Nanobody substitutions at the surface of L-dopachrome isomerase

The target is L-dopachrome isomerase from Streptophytina, possibly one domain of a longer protein. Its site combines helices and loops, with positively charged side chains beside a proline and several aromatic rings.

Target sequence: MPTLNLFTNIPVDAVTTSDILKDATKALSKIIGKPESYVMVVMHGGVPIVFAGTEAPAAFAEVISIGGLGQSVNAKLSSTIADILQTKLSIDSSRFYIKFFDSPRPFFGFNGTTF

Starting nanobody: QWQLVESGGGLVQAGGSLRLSCTASGFTVSTVWMGWYRQTAGNEREWVAFIEPEGEINYADSVEGRFTISRDNAKNTVYLQMNSLKPEDTAVYYCAAEGRDPSRGKMKEYWGQGTPVTVSS

Predicted starting complex, target first:
Amino acid sequence: MPTLNLFTNIPVDAVTTSDILKDATKALSKIIGKPESYVMVVMHGGVPIVFAGTEAPAAFAEVISIGGLGQSVNAKLSSTIADILQTKLSIDSSRFYIKFFDSPRPFFGFNGTTF
Amino acid sequence: QWQLVESGGGLVQAGGSLRLSCTASGFTVSTVWMGWYRQTAGNEREWVAFIEPEGEINYADSVEGRFTISRDNAKNTVYLQMNSLKPEDTAVYYCAAEGRDPSRGKMKEYWGQGTPVTVSS
């Protein structure tokens, strides 16, 4: 159930997308403490983003999880995803926002029902 | 119905070892994700280790190299071997399982009642 929704104005080719999806999946699993089989990562490359009045490389992300979030975990997720974006896409961490959402089980749907 | 019962907690000096056990009933431990969590007073539960149905194992950084999770399918039991214990490992340790309820098809999370571990310096 850990879900990362990731947006960037950088166009991302298929190989780099696959690498980001793999690295982010491992990061969410390791940091949140849920199996990779529960993790979803969605990548949106080449979408319009303006940050601080400029279209320079930027990103926005959302992490949704049923529990497992908190100050320490969120700080690790923020830095780890920022490192992935820097390494793979050369996006500076100062141009990256990430938001964390703790979801109650009934507010998260799966397999035709809720958790 | 699904139940998890932890045992093996206690008081131990720093550097010592303990083995925790989690015996399941109502389901087979090899068919679901099984994990260990711990909680200190005033803090949120933190994950420690987990084992997936196919046998893949993962550890939190704070315990990797010191703790070992294992599974005995014949006894329907998951273990946590805790070596080189430190005072910061003091917590109530919980066994957890998450899997599909066969009667409803819904993913459900199950917890044991916890077993206290105290590591004295």
């Amino acid at each position: 159930m850990p879900t990362l929704n990731l947006f960037t104005n950088i166009p991302v080719d298929a190989v780099t997308t696959s690498d980001i999806l793999k690295d982010a999946t491992k990061a969410l699993s390791k940091i949140i403490g849920k199996p990779e089989s529960y993790v979803m990562v969605v990548m949106h490359g080449g979408v319009p983003i303006v940050f601080a009045g400029t279209e320079a490389p930027a990103a926005f992300a959302e992490v949704i999880s049923i529990g497992g979030l908190g100050q320490s975990v969120n700080a690790k997720l923020s830095s780890t995803i920022a490192d992935i974006l820097q390494t793979k896409l050369s996006i500076d961490s100062s141009r990256f926002y990430i938001k964390f959402f703790d979801s109650p089980r009934p507010f998260f749907g799966f397999n035709g029902t809720t958790f | 119905q699904w139940q998890l019962v932890e045992s093996g907690g206690g008081l131990v000096q720093a550097g010592g070892s303990l083995r925790l056990s989690c015996t399941a009933s109502g389901f087979t431990v090899s068919t679901v994700w099984m994990g260990w969590y711990r909680q200190t007073a005033g803090n949120e539960r933190e994950w420690v280790a987990f084992i997936e149905p196919e046998g893949e194992i993962n550890y939190a950084d704070s315990v990797e190299g010191r703790f070992t999770i294992s599974r005995d399918n014949a006894k329907n039991t998951v273990y946590l071997q805790m070596n080189s214990l430190k005072p910061e490992d003091t917590a109530v340790y919980y066994c957890a399982a998450e899997g599909r309820d066969p009667s409803r098809g819904k993913m459900k999370e199950y917890w044991g009642q916890g077993t206290p571990v105290t590591v004295s310096s």

Residues are numbered sequentially along each chain, without an antibody numbering scheme. All structures and binding outcomes here are computed predictions, and none comes from an experiment.

At the start, the binder's CDR1 and CDR2 loops meet target Pro35, its framework reaches target Lys30, and CDR3 touches target Lys34, Tyr38, Arg105 and the C-terminal tail. Each mutant is built on and compared with the working design, the best sequence up to that point.

1. Q: Binder Trp33 in CDR1 and Glu52 in CDR2 both rest on target Pro35. What happens with W33V and E52D?

A: The mutant is predicted to bind much more tightly and becomes the working design. Both new residues keep the proline contact, and Val33 also meets target Tyr38. Binder Glu56 and Asn58 gain contacts with target Pro35 and Lys30, respectively, while CDR3 loses some. Smaller side chains may let CDR2 settle closer, though the credit cannot be divided.

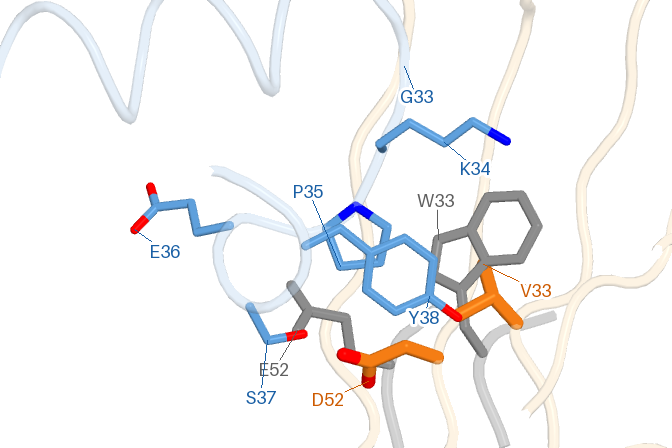
W33V and E52D near target Pro35 and Tyr38, with old side chains gray, new ones orange and target residues blue. In every panel, a dashed line is a polar contact in that particular model; the text follows the consensus of the predictions, so the two can differ.

2. Q: Binder Val33 touches target Pro35 and Tyr38, while Phe50 in CDR2 covers target Gly33, Lys34 and Pro35. How do V33L and F50L fare?

A: The calculation strongly disfavors them. No reliable binding geometry emerges. Both positions remain hydrophobic, so shape probably matters at one or both.

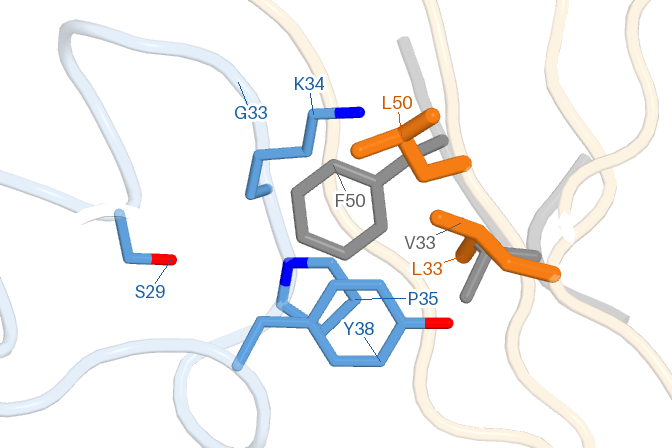
V33L and F50L beside target Gly33, Lys34, Pro35 and Tyr38.

3. Q: Binder Glu98 in CDR3 forms salt bridges with target Lys34 and Arg105, and its backbone hydrogen-bonds to target Tyr38. What does E98G do?

A: It is predicted to weaken binding greatly, leaving the nanobody's placement uncertain. Glycine offers no carboxylate to the positive side chains and may also loosen the loop.

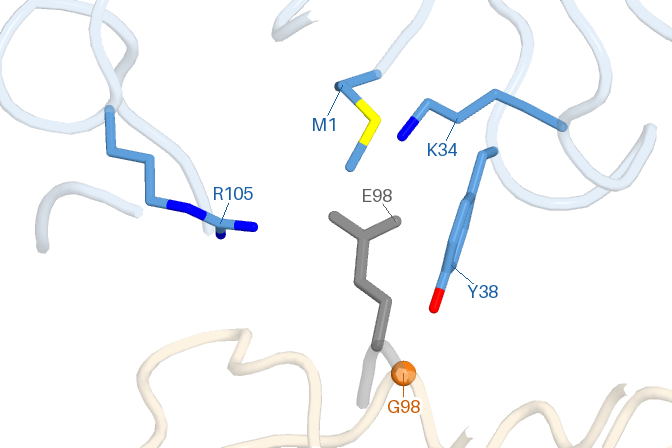
E98G among target Met1, Lys34, Tyr38 and Arg105.

4. Q: Binder Asn58 in CDR2 hydrogen-bonds to target Lys30. Met107 in CDR3 lies against target Tyr38 and Phe115, its backbone bonded to target Arg105. What follows from N58D and M107I?

A: The modelled interface deteriorates. Asp58 forms a salt bridge with target Lys30, while Ile107 trades target Tyr38 for Phe110. Binder Glu56 leaves target Pro35, and binder Lys106 loses its hydrogen bond to target Thr114. These losses may outweigh the new charge pair.

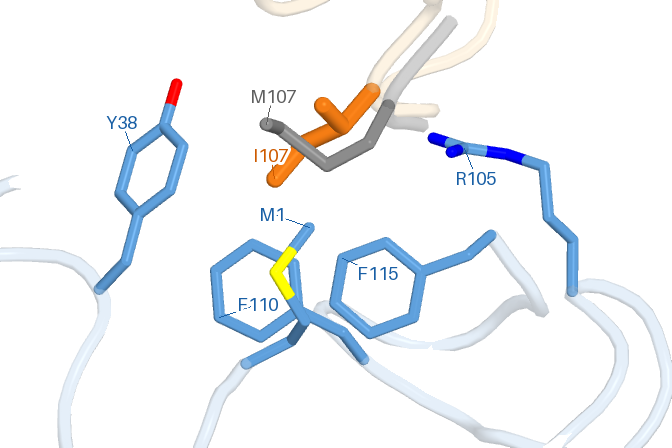
M107I near target Tyr38, Arg105, Phe110 and Phe115.

5. Q: Binder Glu98 pairs with target Lys34 and Arg105. What if E98I puts a hydrophobic side chain there?

A: Predicted binding is far weaker, and the complex cannot be modelled with confidence. Isoleucine has bulk that glycine lacks, so the missing negative charge is the likely common cause.

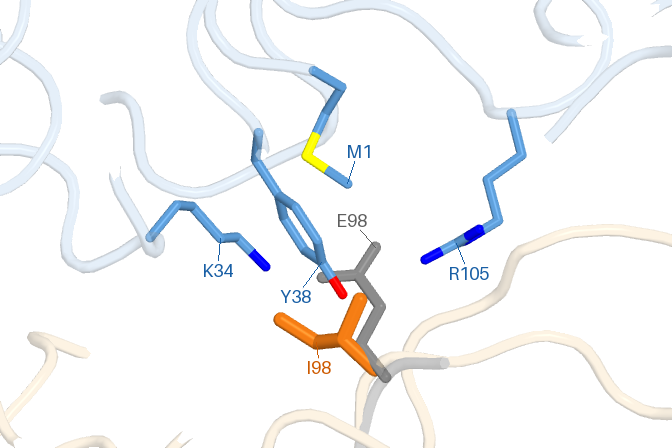
E98I laid onto the earlier design's pose, near target Lys34, Tyr38 and Arg105.

6. Q: Binder Arg104 in CDR3 has no lasting contact with the target. What is the effect of R104V?

A: It is favored by the calculation and joins the working design. Val104 makes no consistent contact either, and binder Glu109 switches its salt bridge from target Arg105 to Lys34. The contacts do not explain the gain, although less positive charge may suit this basic site.

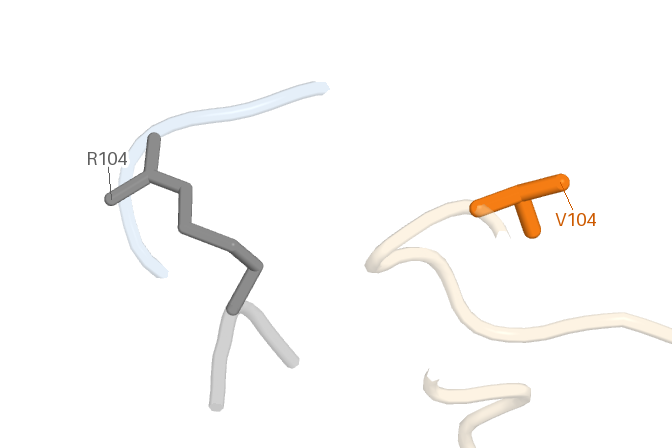
R104V, with the old binder laid onto the new pose and no target residue close enough to draw.

7. Q: Binder Asn58 bonds to target Lys30, and binder Met107 now sits among target Tyr38, Phe110 and Phe115. How do N58Y and M107K compare?

A: This mutant is predicted to bind far more weakly and has no dependable pose. Lysine would bring positive charge into an aromatic patch beside target Arg105, and tyrosine may crowd target Lys30. Either could be responsible.

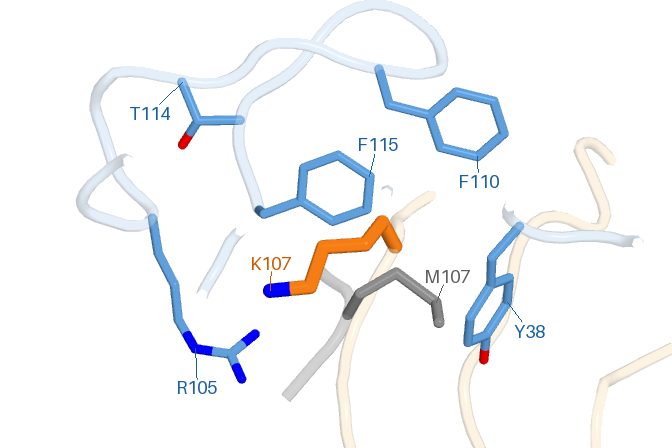
M107K beside target Tyr38, Arg105, Phe110 and Phe115.

8. Q: Binder Glu56 in CDR2 touches target Pro35 and bonds to the backbone of the like-charged target Glu36. Binder Met107 contacts the aromatic patch. What comes of E56K with M107L?

A: The modelled interface deteriorates sharply. Lys56 gains a salt bridge with target Glu36, but Leu107 retains only target Phe115. Binder Asp52 and Asn58 lose their links to target Pro35 and Lys30. The added charge pair apparently cannot repay the lost packing and hydrogen bonds.

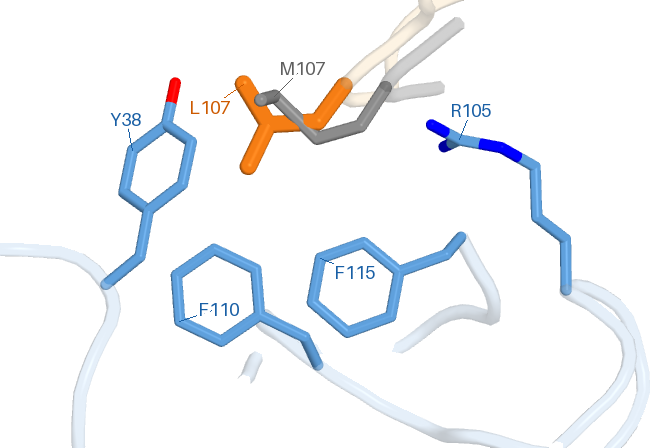
M107L with target Tyr38, Arg105, Phe110 and Phe115.

9. Q: Binder Val33 meets target Pro35 and Tyr38, and Lys108 in CDR3 only grazes target Arg105. What do V33I and K108S do?

A: Predicted binding is about the same, so the working design stays. Both new residues keep their predecessors' contacts. Binder Lys106 gains a hydrogen bond to the backbone of target Phe115 while binder Glu98 loses packing against target Tyr38, changes that may cancel.

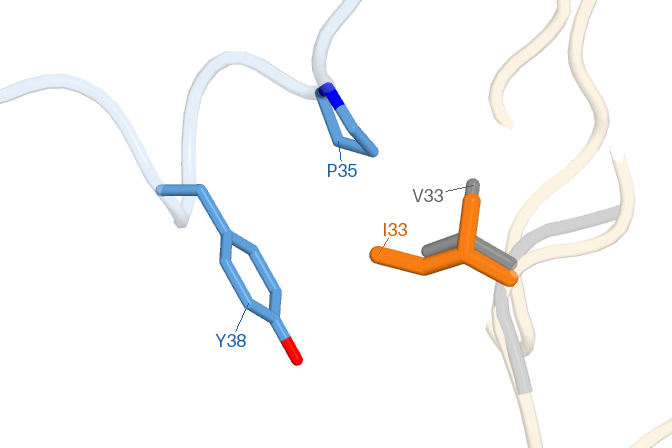
V33I next to target Pro35 and Tyr38.

10. Q: Binder Arg100 in CDR3 has no regular target partner, and binder Lys108 brushes target Arg105. What about R100Y with K108S?

A: The pair is predicted to strengthen binding, and both are carried forward. Neither residue gains a contact, and binder Lys106 loses its hydrogen bond to target Thr114, so the contacts offer no explanation. Reduced positive charge on CDR3 is again plausible.

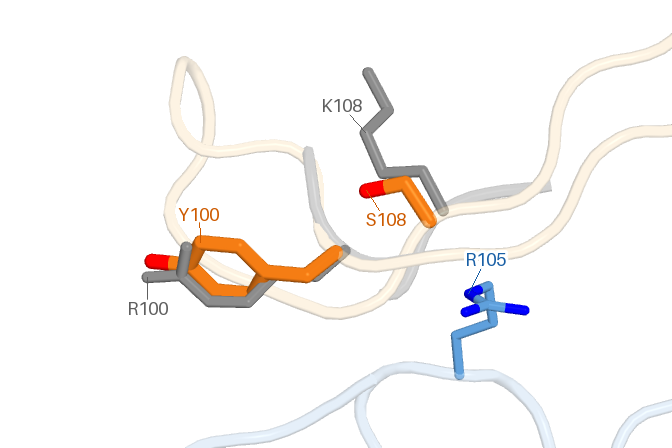
R100Y and K108S shown with target Arg105.

11. Q: Binder Lys106 in CDR3 leans on target Phe115, next to binder Met107 in the aromatic patch. How does the calculation treat K106Y and M107E?

A: It disfavors them. Tyr106 only skims the target's tail, and Glu107 loses target Tyr38, although framework Glu44 gains contacts with target Gly70 and Gln71. Poorer packing at either position may be the cause.

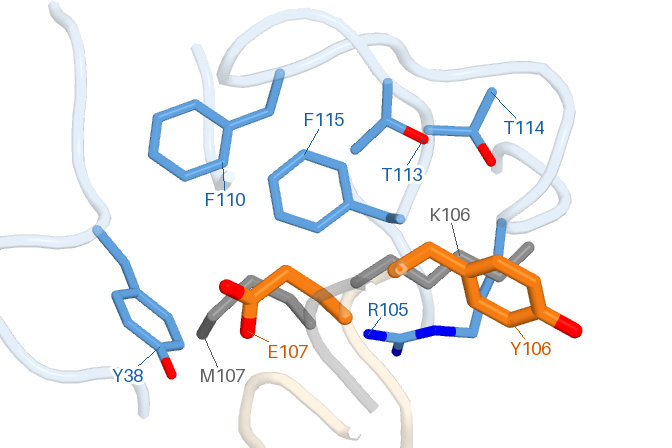
K106Y and M107E near target Tyr38, Arg105, Phe110 and Phe115.

12. Q: Binder Glu56 touches target Pro35. Binder Glu98 lies against target Met1 and Tyr38 while bridging target Lys34 and Arg105. What results from E56T and E98S?

A: Binding is predicted to be much weaker. Thr56 has no stable contact, and Ser98 hydrogen-bonds to target Tyr38 but lacks the salt bridges. New hydrogen bonds elsewhere seem not to compensate. This fits a need for charge at binder position 98, though E56T may contribute.

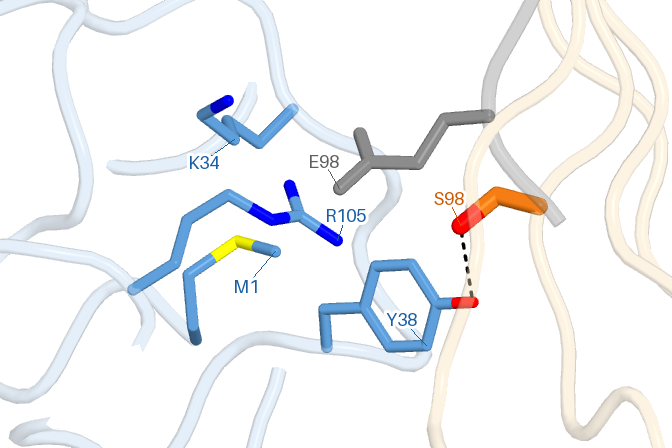
E98S among target Met1, Lys34, Tyr38 and Arg105.

13. Q: Binder Val33 contacts target Pro35 and Tyr38, and Gly105 in CDR3 lightly touches target Thr113. What happens with V33I and G105N?

A: The mutant is predicted to bind more weakly. Its contacts are essentially unchanged and do not show why. The loop may prefer glycine's flexibility, but G105N is not tested alone.

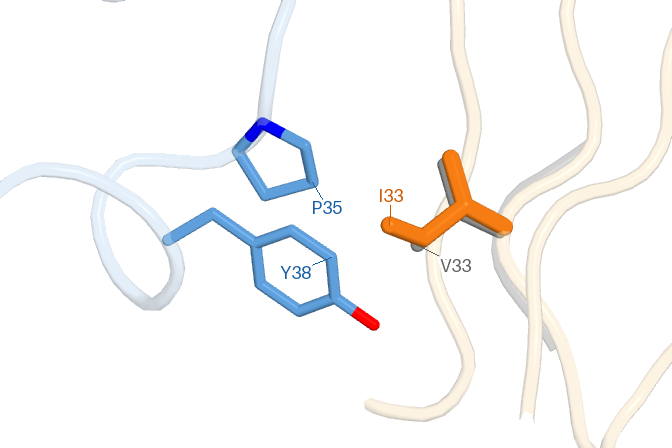
V33I with target Pro35 and Tyr38.

14. Q: The ring of binder Phe50 spans target Gly33, Lys34 and Pro35. What does F50P change?

A: The modelled interface deteriorates greatly. Pro50 scarcely reaches target Gly33, and binder Asn58 loses its bond to target Lys30, despite gains elsewhere. Loss of the broad aromatic surface is the likely reason, and proline may also distort the strand.

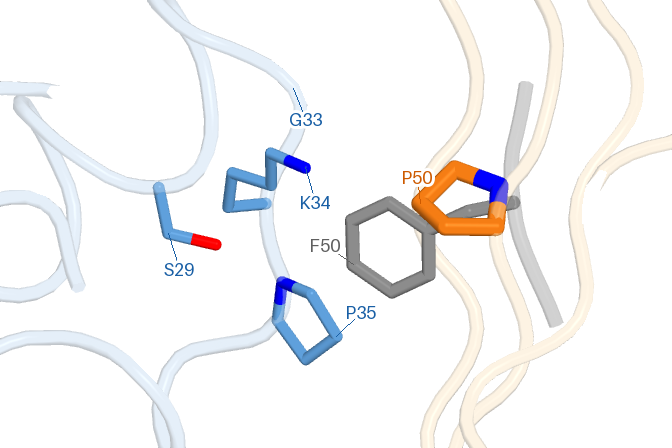
F50P beside target Ser29, Gly33, Lys34 and Pro35.

15. Q: Binder Val33 and Glu98 both touch target Tyr38, and the glutamate also pairs with target Lys34 and Arg105. How do V33I and E98W fare?

A: They are heavily disfavored by the calculation, which finds no convincing arrangement. Tryptophan is the likelier cause, since it removes the charge and adds bulk, whereas the other V33I mutants keep their pose.

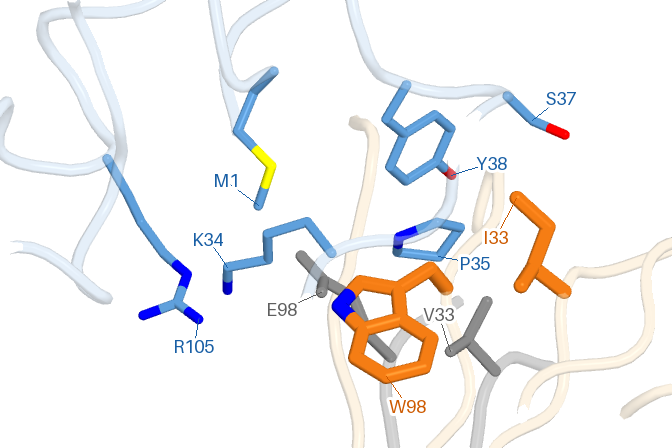
V33I and E98W near target Lys34, Pro35, Tyr38 and Arg105.

16. Q: Binder Lys106 rests against target Phe115. What is the effect of K106I?

A: It is predicted to weaken binding. Ile106 makes only glancing contact with target Thr113, Thr114 and Phe115, as tyrosine does. Lysine's long, flexible chain may fit the tail better than a branched or aromatic one.

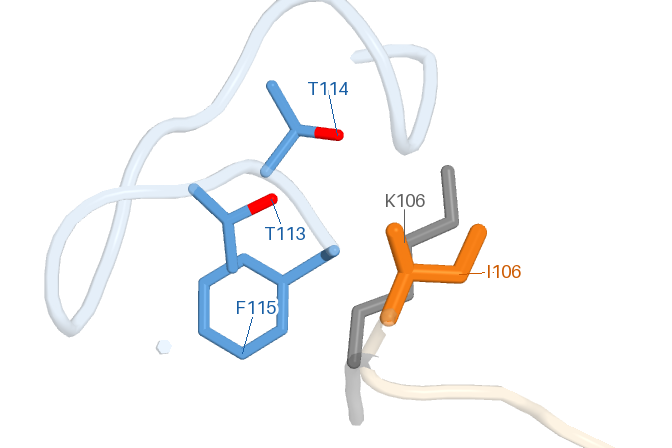
K106I beside target Thr113, Thr114 and Phe115.

17. Q: Binder Tyr59 in CDR2 hydrogen-bonds to target Lys30 through its backbone. What does Y59E do?

A: Predicted binding hardly changes, and the substitution is not kept. Glu59 makes the same backbone bond, which probably explains the tolerance. Framework Trp47 gains contacts with target Lys30, Ile31 and Ile32 without evident benefit.

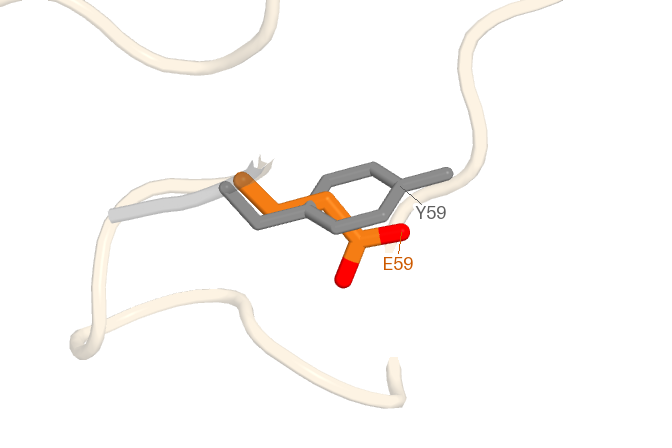
Y59E, with no target residue near enough to draw.

18. Q: Binder Val33 and Phe50 share target Pro35, and the valine also reaches target Tyr38. What if V33Y and F50V exchange the small and aromatic roles?

A: The mutant is predicted to bind much more weakly. Tyr33 bonds to the backbone of target Gly33 and covers target Lys34 and Pro35, but misses target Tyr38. Val50 makes little contact, and binder Asp52 leaves the proline. A ring at binder position 33 apparently cannot replace one at 50.

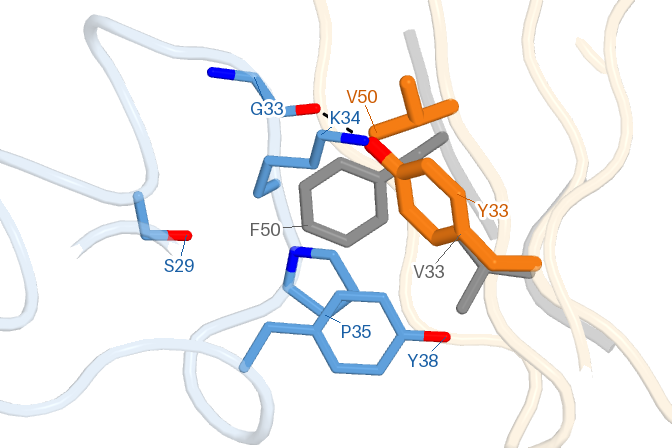
V33Y and F50V around target Gly33, Lys34, Pro35 and Tyr38.

19. Q: Binder Glu56 lies on target Pro35, near target Glu36. What follows from E56N?

A: The calculation strongly disfavors it. Asn56 makes no lasting contact, and the nanobody shifts. CDR3 gains contacts with target Thr113 and Thr114, but binder Asp52, Asn58 and Glu98 lose their links to target Pro35, Lys30 and Lys34, respectively. Glutamate may help position CDR2 despite the neighboring negative charge.

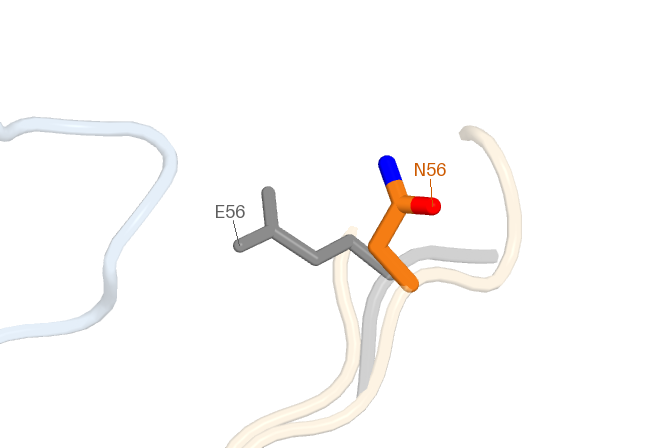
E56N, with the old binder laid onto the new pose and no target residue within drawing range.

The best design of the series is mutant 10, which carries W33V, E52D, R100Y, R104V and K108S. It has a confidently modelled interface and is predicted to bind far more tightly than the start.

Final sequence: QWQLVESGGGLVQAGGSLRLSCTASGFTVSTVVMGWYRQTAGNEREWVAFIDPEGEINYADSVEGRFTISRDNAKNTVYLQMNSLKPEDTAVYYCAAEGYDPSVGKMSEYWGQGTPVTVSS

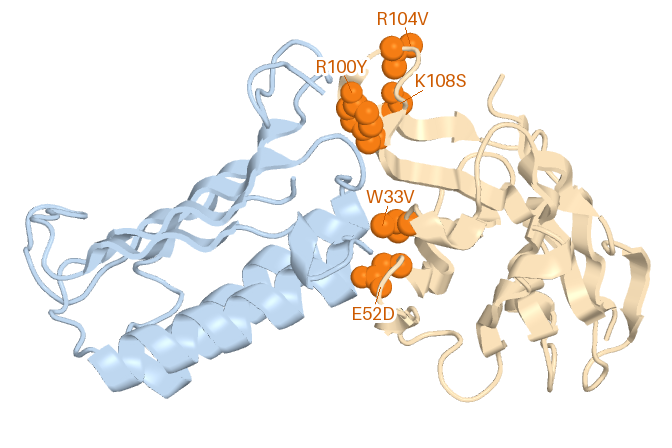
The final complex, with the target pale blue, the binder pale orange and side chains that differ from the start as orange spheres.

What does this target want from a binder? Around target Pro35, the predictions favor an aromatic ring at binder position 50, a compact branched residue at 33 together with aspartate at 52, and glutamate at 56. Every mutant that replaces binder Phe50 or Glu56 is strongly disfavored, even when it removes an apparent charge repulsion.

In CDR3, the predictions favor Glu98 facing target Lys34 and Arg105, with binder Glu109 also pairing with that lysine. They favor flexible chains against the target's aromatic patch, binder Lys106 and Met107, although the methionine is only ever replaced alongside another substitution. Target Lys30 is held by binder Trp47, Asn58, Asp61, Glu64 and the backbone of position 59, where glutamate serves about as well as tyrosine.

Finally, the predictions favor neutral residues in place of CDR3's positive side chains that make little or no contact. They disfavor removing the charge at binder position 98, shrinking the ring at 50, and accepting a new salt bridge at the cost of existing packing.